Redesigning a minibinder against a YokE-like PH domain

The target is a YokE-like PH domain-containing protein from Brevibacterium.

Target sequence: MRDSTEPASTLLAALSRQREKPAPLSAFKVVIDRFLDKDEVVHLALEGNGWTWVDPLILATDRRVLLLRRGVFGFWSRLDEIAAGDVSGASLKVNMFFGKVIVSSRDGRRIRMGYDAEKHARAFVDSLNRMVSGHDR

Starting binder: MKRPRSEEELMQEILDEAERRFEADVEQASPETGISPETFRRMGAKYRADAEEALRAAARARRQ

A model of the two together, with the target as the first chain:
């Protein structure tokens, strides 16, 4: 039995904390194989609802905050990222249609992703802000 | 500049971005599958209409 999945283990664990059932490897294998580095550790994950982004996904890892989406035809792509050292914080905002998470960079860039469940989005934001505060020592 | 956008203006911006992302999805999927971009565009013609309806429903719900 092969243990090939340290990044797989951390990604699936982070996803499963916000799901009723464990996140299936088959649905996220492409993320692991094509979008994460071999030894990248995923600390936080938030599955989103951008209404116009079929399956947006935001990850906070030991290296970066990474915004991905699975398109309408099932293919994953990277939309944006902020290096972990450049992350200044995160917040929630609501527009006229939906709520979104905003992750901010020290240089003023922002990653935005719509969310479904405010509870899960709040947990993501609070956890990310704690990680940023811990680095400021 | 910083003027607030109306509900309709914001919705159109969201839908225009959705269309740009749909085109990117087509560009990604066509080489992966060998299916022409035109065929994928026909398959997805309903997508913008569905997204518009969902956004209008969400706005109505938030006004409750």
């Amino acid at each position: 039995m092969r243990d090939s999945t340290e990044p797989a283990s951390t990604l699936l664990a982070a996803l499963s904390r916000q799901r009723e059932k464990p996140a299936p490897l088959s649905a996220f294998k492409v993320v692991i194989d094509r979008f994460l580095d071999k030894d990248e550790v995923v600390h936080l994950a938030l599955e989103g609802n951008g209404w116009t982004w079929v399956d947006p996904l935001i990850l906070a890892t030991d290296r970066r905050v990474l915004l991905l989406r699975r398109g309408v035809f099932g293919f994953w792509s990277r939309l944006d990222e902020i290096a972990a050292g450049d992350v200044s914080g995160a917040s929630l905002k609501v527009n006229m249609f939906f709520g979104k998470v905003i992750v901010s960079s020290r240089d003023g860039r922002r990653i935005r992703m719509g969310y479904d469940a405010e509870k899960h989005a709040r947990a993501f934001v609070d956890s990310l802000n704690r990680m940023v505060s811990g680095h400021d020592r | 500049m910083k003027r607030p956008r109306s509900e309709e203006e914001l919705m159109q911006e969201i839908l225009d971005e959705a269309e740009r992302r749909f085109e990117a999805d087509v560009e990604q999927a066509s080489p992966e599958t060998g299916i022409s971009p035109e065929t994928f565009r026909r398959m997805g013609a309903k997508y913008r209409a569905d997204a518009e309806e969902a956004l209008r429903a969400a706005a109505r719900a938030r006004r409750q």

All structures and binding effects described here are predictions from modelled interfaces, not measurements.

Round 1 makes the replacements E7L, Q28E and R62K. In the binder's first helix, Glu7 rests on target Met96 and Phe97, while Gln28 lies on target Phe75 and hydrogen-bonds to the Trp76 backbone; Arg62, in the second helix, meets Phe97. Checked in silico, the set looks like a downgrade. No reliable pose emerges to show why, and the starting binder remains the template.

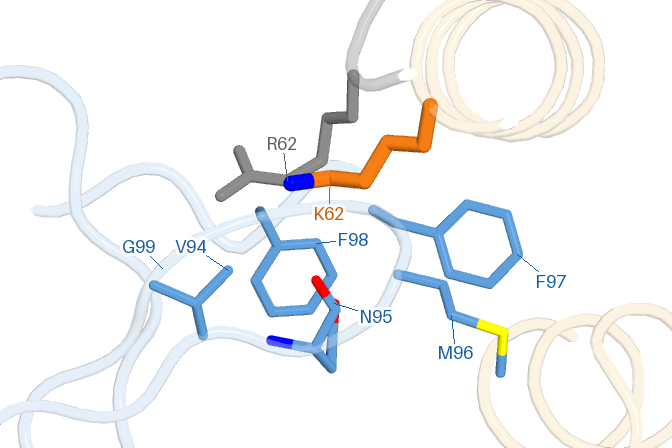
R62K overlaid on the earlier pose near Met96, Phe97 and Phe98, with the old side chain gray, the new one orange and target residues blue. Here and below, any dashes link polar atoms that lie close in one sampled model; only those that persist from model to model count as bonds in the text.

Round 2 tries L10E, A18L and A54R. Leu10 packs against target Asn95, Met96 and Phe97, Ala18 against Thr52, and Ala54 grazes Trp51. Compared with the template, the trio is predicted to enhance affinity, and it is adopted. Glu10 keeps its packing and hydrogen-bonds to Asn95, Leu18 stays on Thr52, and Arg54 lies on Trp51 and bonds to its backbone. Long polar side chains may help by both packing and bonding.

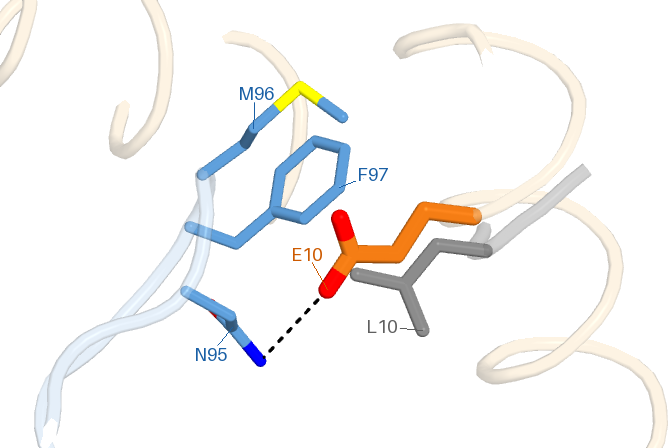
L10E beside target Asn95, Met96 and Phe97.

Round 3 combines F22W, R54A and A59F. Phe22 contacts target Trp53, Val72 and Phe73, Arg54 holds Trp51, and Ala59 meets Phe97. Carrying these, the binder forms a much weaker predicted interaction than the template. The pose is uncertain; crowding by the larger rings and loss of the arginine are both plausible causes.

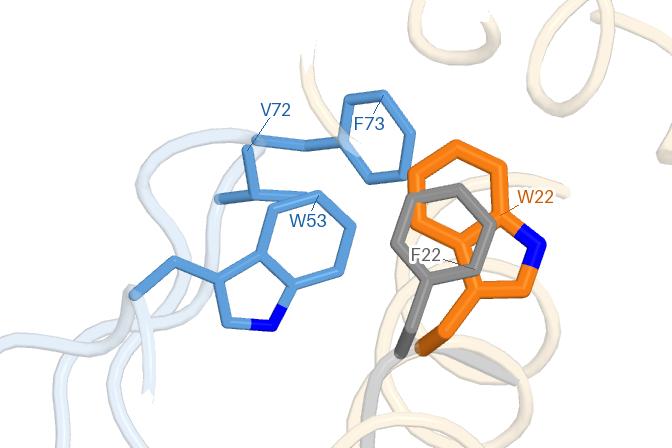
F22W beside target Trp53, Val72 and Phe73.

Round 4 introduces E7V, I14N and P31G. Glu7 lies on target Met96 and Phe97, Ile14 on Phe97 and Phe98, and Pro31 has no steady partner. In silico this looks like a large upgrade, and it becomes the template. Val7 keeps Met96, Asn14 only brushes the phenylalanines, Gly31 stays clear, and binder Arg62 gains a bond to the Met96 backbone. Removing a charge beside a hydrophobic loop may help, but the contacts hardly explain so large a gain.

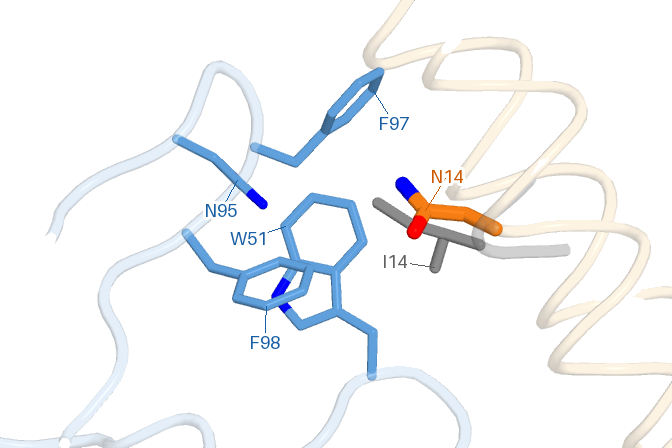
I14N near target Trp51, Phe97 and Phe98.

Round 5 tests V7S, D25M and A58F. Val7 touches target Met96, and Ala58 touches Trp51 and Phe97. Asp25 forms a salt bridge with target Arg69, bonds to the Val72 backbone and packs along Gly71 to Phe73. Relative to the template, the set is predicted to reduce affinity sharply. No dependable pose results, though methionine plainly cannot supply the salt bridge.

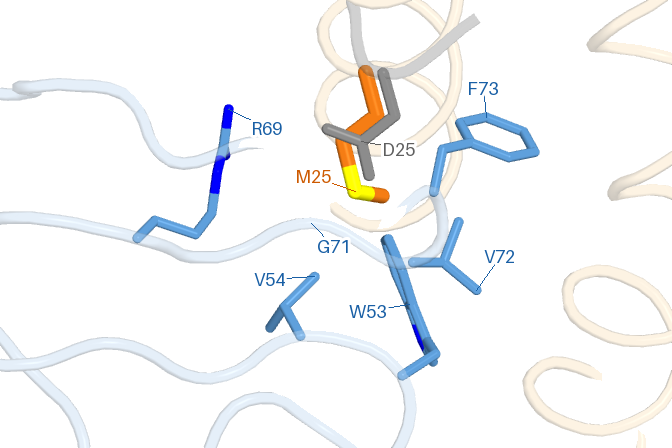
D25M near target Arg69, Gly71, Val72 and Phe73.

Round 6 pairs M11F with L55E. Met11 grazes target Phe97, and Leu55 packs on Trp51 and Thr52. With both, the modelled interaction is far weaker than the template's. Phe11 finds no steady partner, Glu55 keeps only Trp51, and binder Val7 and Glu10 lose Met96 and Asn95, respectively. A carboxylate probably suits this aromatic patch poorly.

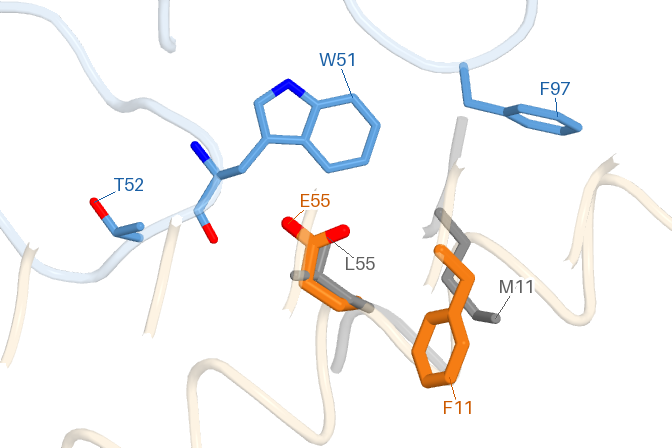
L55E and M11F near target Trp51, Thr52 and Phe97.

Round 7 makes E10R and F40Y. Glu10 bonds to target Asn95 and packs on its loop, while Phe40 meets Phe73. Checked in silico, the pair looks like a wash, so the template stands. Arg10 loses Asn95 but still covers Met96 and Phe97, and Tyr40 keeps Phe73. Length may matter more than charge at position 10.

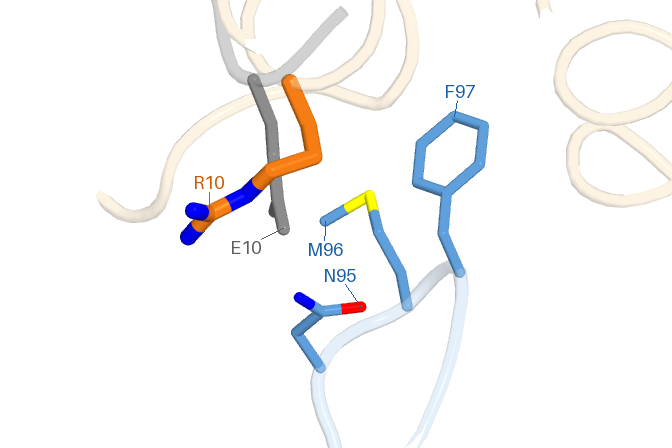
E10R beside target Asn95, Met96 and Phe97.

Round 8 brings S6Y, D25F, Q28V and L55Q. Ser6, in a binder loop, brushes target Met96; Asp25 pairs with Arg69, Gln28 bonds to the Trp76 backbone, and Leu55 covers Trp51 and Thr52. Against the template, these are predicted to cut affinity greatly. The pose is unresolved, but neither Phe25 nor Val28 can make side-chain hydrogen bonds, a likely cost.

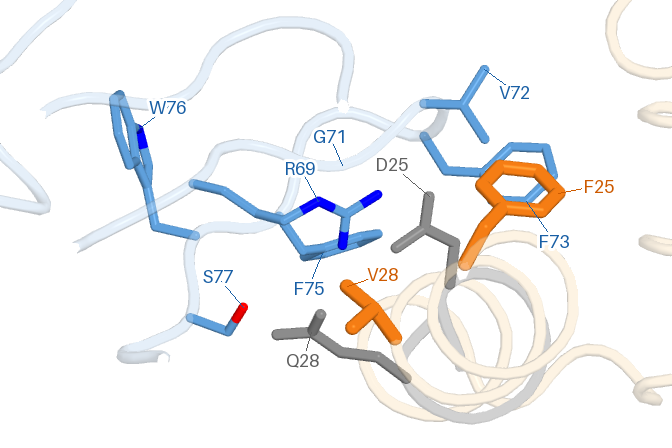
D25F and Q28V overlaid on the earlier pose near target Arg69, Val72, Phe75 and Trp76.

Round 9 tries D25E and A29R. Asp25 links target Arg69 and Val72, and Ala29 sits against Phe73 and Phe75. The binder carrying them forms a much weaker predicted interaction, with no trustworthy pose. Glutamate keeps the charge, so either its extra length matters or arginine fits badly against the two rings.

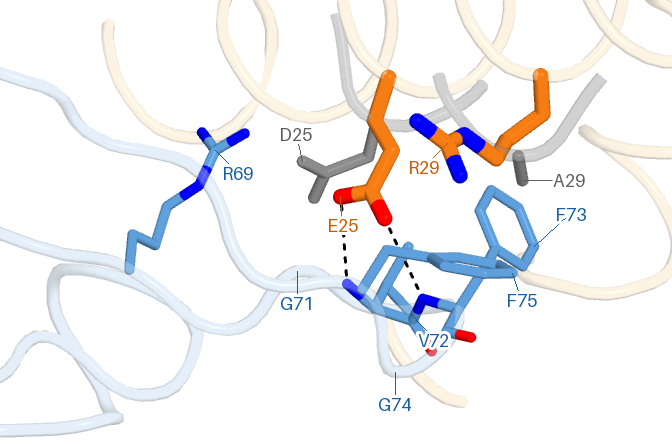
D25E and A29R near target Arg69, Phe73 and Phe75.

Round 10 combines V7E, E10A and A59R. Val7 touches target Met96, Glu10 spans Asn95 to Phe97, and Ala59 meets Phe97. In silico the combination looks like a major downgrade. Glu7 contacts Met96 and Phe97, Ala10 retains only Phe97, and Arg59 rests there too, while binder Ala58 loses that ring. Two added charges and a shortened side chain probably suit the hydrophobic loop less well.

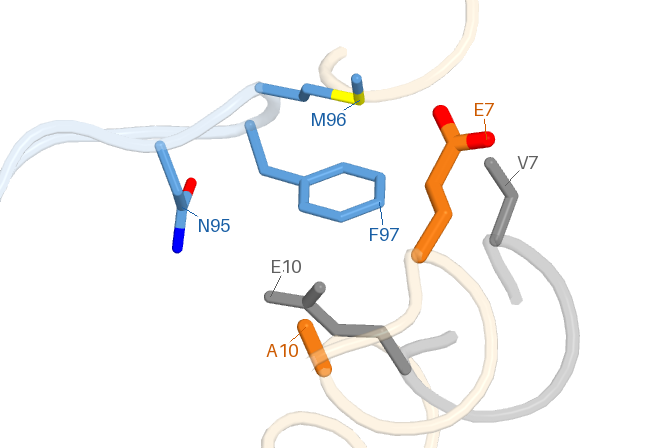
E10A and V7E beside target Asn95, Met96 and Phe97.

Round 11 introduces R21G, F40L, Y47W and R62L. Arg21 lies against target Trp53 and Arg69, Phe40 against Phe73, and Tyr47 against Val54 and Val72; Arg62 packs on Met96 and Phe97 and bonds to the Met96 backbone. Compared with the template, the four are predicted to enhance affinity, and all are kept. Gly21 only skims Arg69, the other three keep their packing partners, and binder Glu10 trades its Asn95 bond for bonds to the Met96 and Phe97 backbone. Less repulsion near Arg69 and better hydrophobic cover could both contribute.

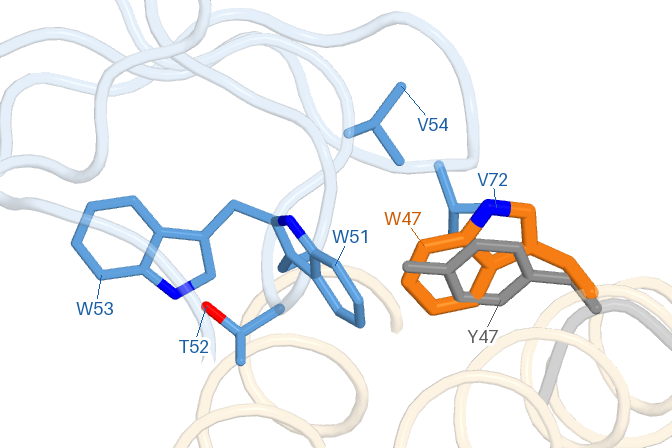
Y47W near target Trp53, Val54 and Val72.

Round 12 tests L18I and Q28N. Leu18 rests on target Thr52, and Gln28 lies on Phe75 while bonding to the Trp76 backbone. With these, the predicted interaction matches that of the template, which is retained. Ile18 keeps Thr52 and Asn28 bonds to the Phe75 backbone instead, suggesting that similar side chains can serve at both positions.

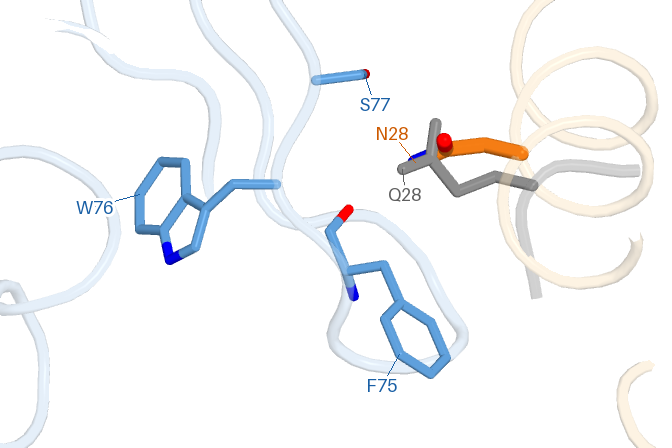
Q28N beside target Phe75, Trp76 and Ser77.

Round 13 makes R5Y and F22M. Arg5, in a loop, sits near the like charge of target Lys93, and Phe22 packs on Val72. Checked in silico, the pair looks neutral and is not adopted. Tyr5 settles on Met96, and Met22 meets Phe73 instead of Val72. Either the repulsion matters little or the effects cancel.

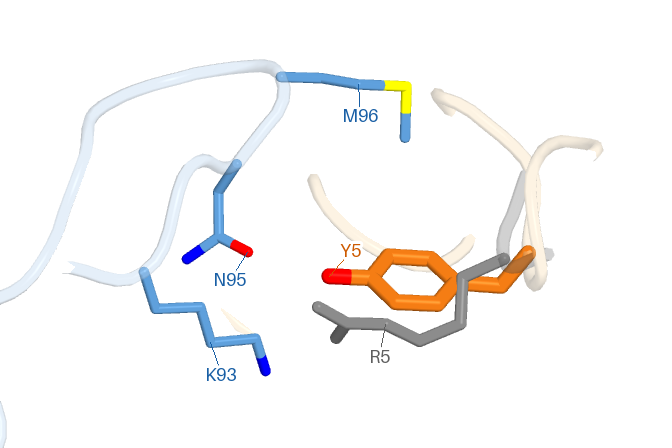
R5Y near target Lys93, Asn95 and Met96.

Round 14 tries V7E, R54A and L62R. Val7 and Leu62 both cover target Met96 and Phe97, and Arg54 lies on Trp51. Relative to the template, the set is predicted to reduce affinity greatly. Glu7 keeps both partners, Ala54 scarcely reaches Trp51, and Arg62 bonds to the Phe97 backbone but leaves Met96; binder Glu10 loses its Phe97 bond. The new bond apparently cannot offset poorer hydrophobic packing.

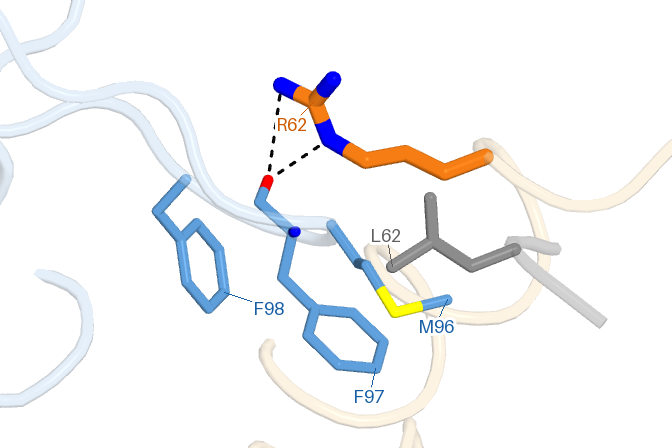
L62R beside target Met96, Phe97 and Phe98, with the old binder overlaid on the new pose.

Round 15 combines E17Q, A29G and A59P. Glu17 bonds to target Thr52 and packs on it and Trp53, Ala29 meets Phe73 and Phe75, and Ala59 meets Phe97. Carrying these, the binder forms a weaker modelled interaction. Gln17 touches only Thr52, without the bond, Gly29 merely grazes Phe75, and Pro59 keeps Phe97. Besides the lost contacts, glycine and proline may unsettle the helices.

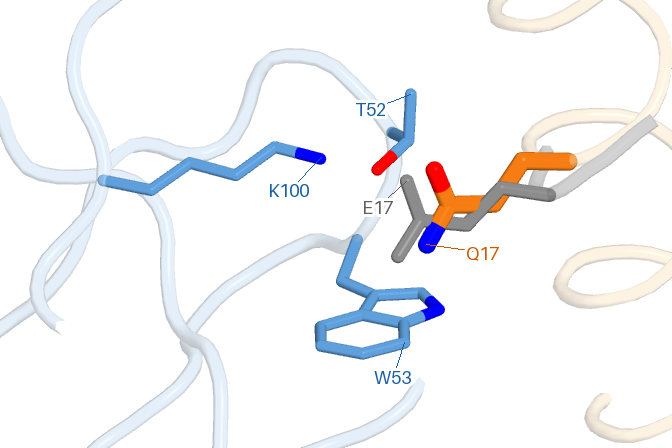
E17Q near target Thr52, Trp53 and Lys100.

Round 16 pairs S6T with A51S. Binder Ser6 brushes target Met96, and binder Ala51 brushes target Trp51. In silico the pair looks like an upgrade, and it becomes the template. Thr6 still only grazes Met96 and Ser51 has no steady partner, so the contacts leave the gain unexplained.

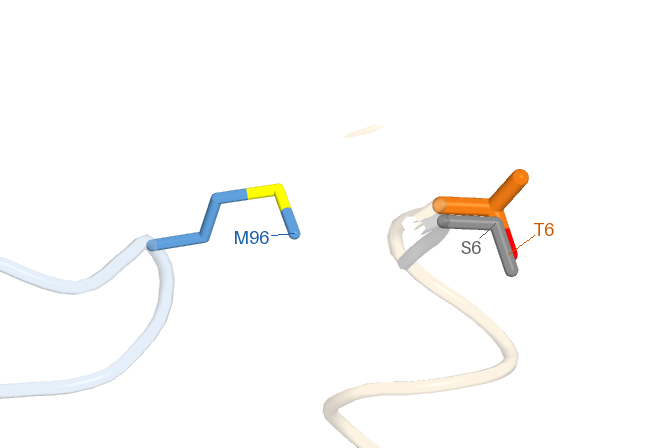
S6T beside target Met96.

Round 17 tests L18K and D25I. Leu18 packs on target Thr52, and Asp25 holds Arg69 and the Val72 backbone. Compared with the template, the pair is predicted to lower affinity steeply. No credible pose emerges; loss of the aspartate's polar links is again a likely cause, though the lysine may contribute.

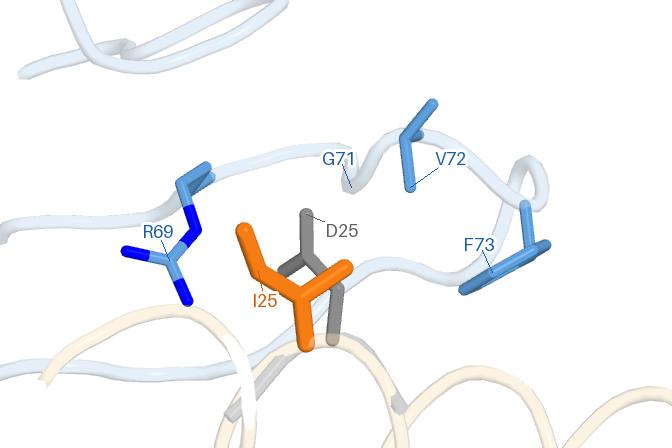
D25I overlaid on the earlier pose near target Arg69, Val72 and Phe73.

Round 18 makes W47E and A58K. Trp47 covers target Val54 and Val72, and Ala58 meets Trp51 and Phe97. With both, the predicted interaction is weaker than the template's. Glu47 trades Val54 for Trp53, Lys58 keeps its partners, and binder Asn14 and Glu17 lose Thr52. Charges probably complement these nonpolar surfaces poorly.

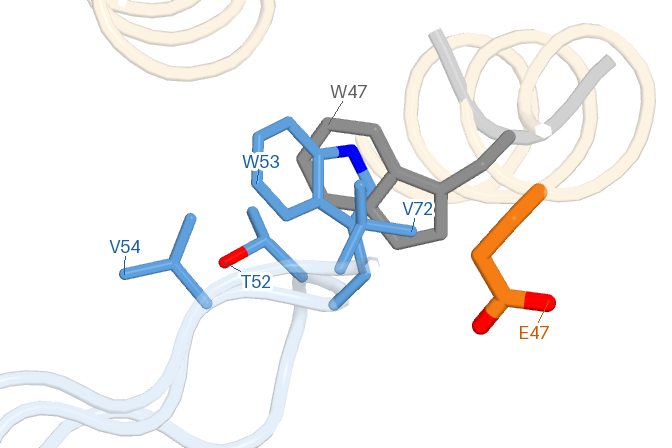
W47E near target Trp53, Val54 and Val72.

Round 19 introduces A24W, D25R, L40W and L55F. Ala24 grazes target Arg69, Asp25 pairs with it, Leu40 meets Phe73, and Leu55 packs on Trp51 and Phe97. Checked in silico, the set looks like a severe downgrade and yields no reliable pose. Arg25 would be expected to repel Arg69, and three larger rings may crowd the interface.

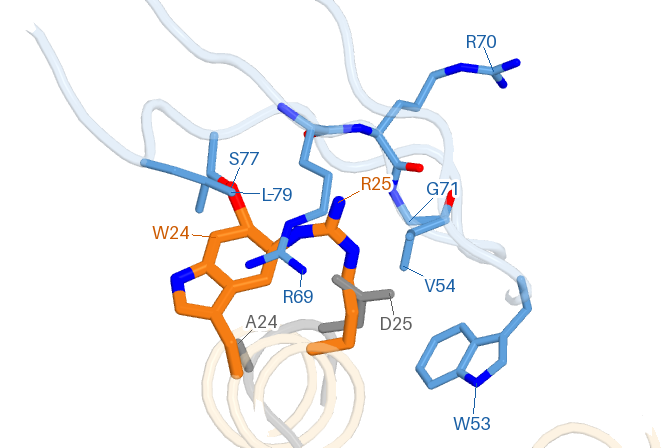
D25R and A24W near target Trp53, Arg69 and Gly71.

The best design is the template from round 16, which also carries the replacements of rounds 2, 4 and 11. Its interface is modelled with confidence, and it is predicted to bind far better than the starting binder.

Final binder: MKRPRTVEEEMQENLDELERGFEADVEQASGETGISPETLRRMGAKWRADSEERLRAAARALRQ

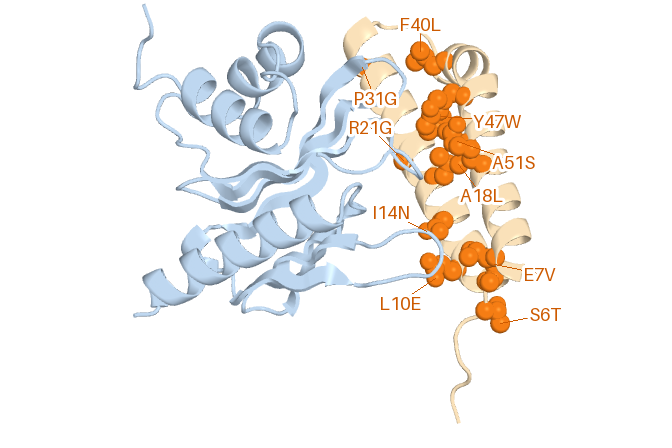
The final complex, with the target pale blue, the binder pale orange and side chains that differ from the start as orange spheres.

The predictions favor a binder that covers the target's exposed hydrophobic loops and adds a few well-placed polar links, although every round changes several residues and no replacement is isolated. Binder Asp25 appears central, joining target Arg69 to the Val72 backbone: all five variants that replace it fare far worse. Nearby, the models favor glycine at 21, an amide at 28 for the backbone around Phe75, and alanine at 29. Glu17 bonds to target Thr52 and, in the final model, pairs with Lys100.

Around target Trp51, Met96 and Phe97, the favored binder residues are the nonpolar Val7, Leu55, Ala58, Ala59 and Leu62, with long side chains such as Glu10 and Arg54 alongside. Leucine or isoleucine at 18 suits target Thr52, Trp47 covers Val54 and Val72, and Leu40 meets Phe73. The predictions argue against losing Asp25, trimming 10 or 54 to alanine, placing charges at 7, 47 or 55, and enlarging the alanines at 29, 58 and 59.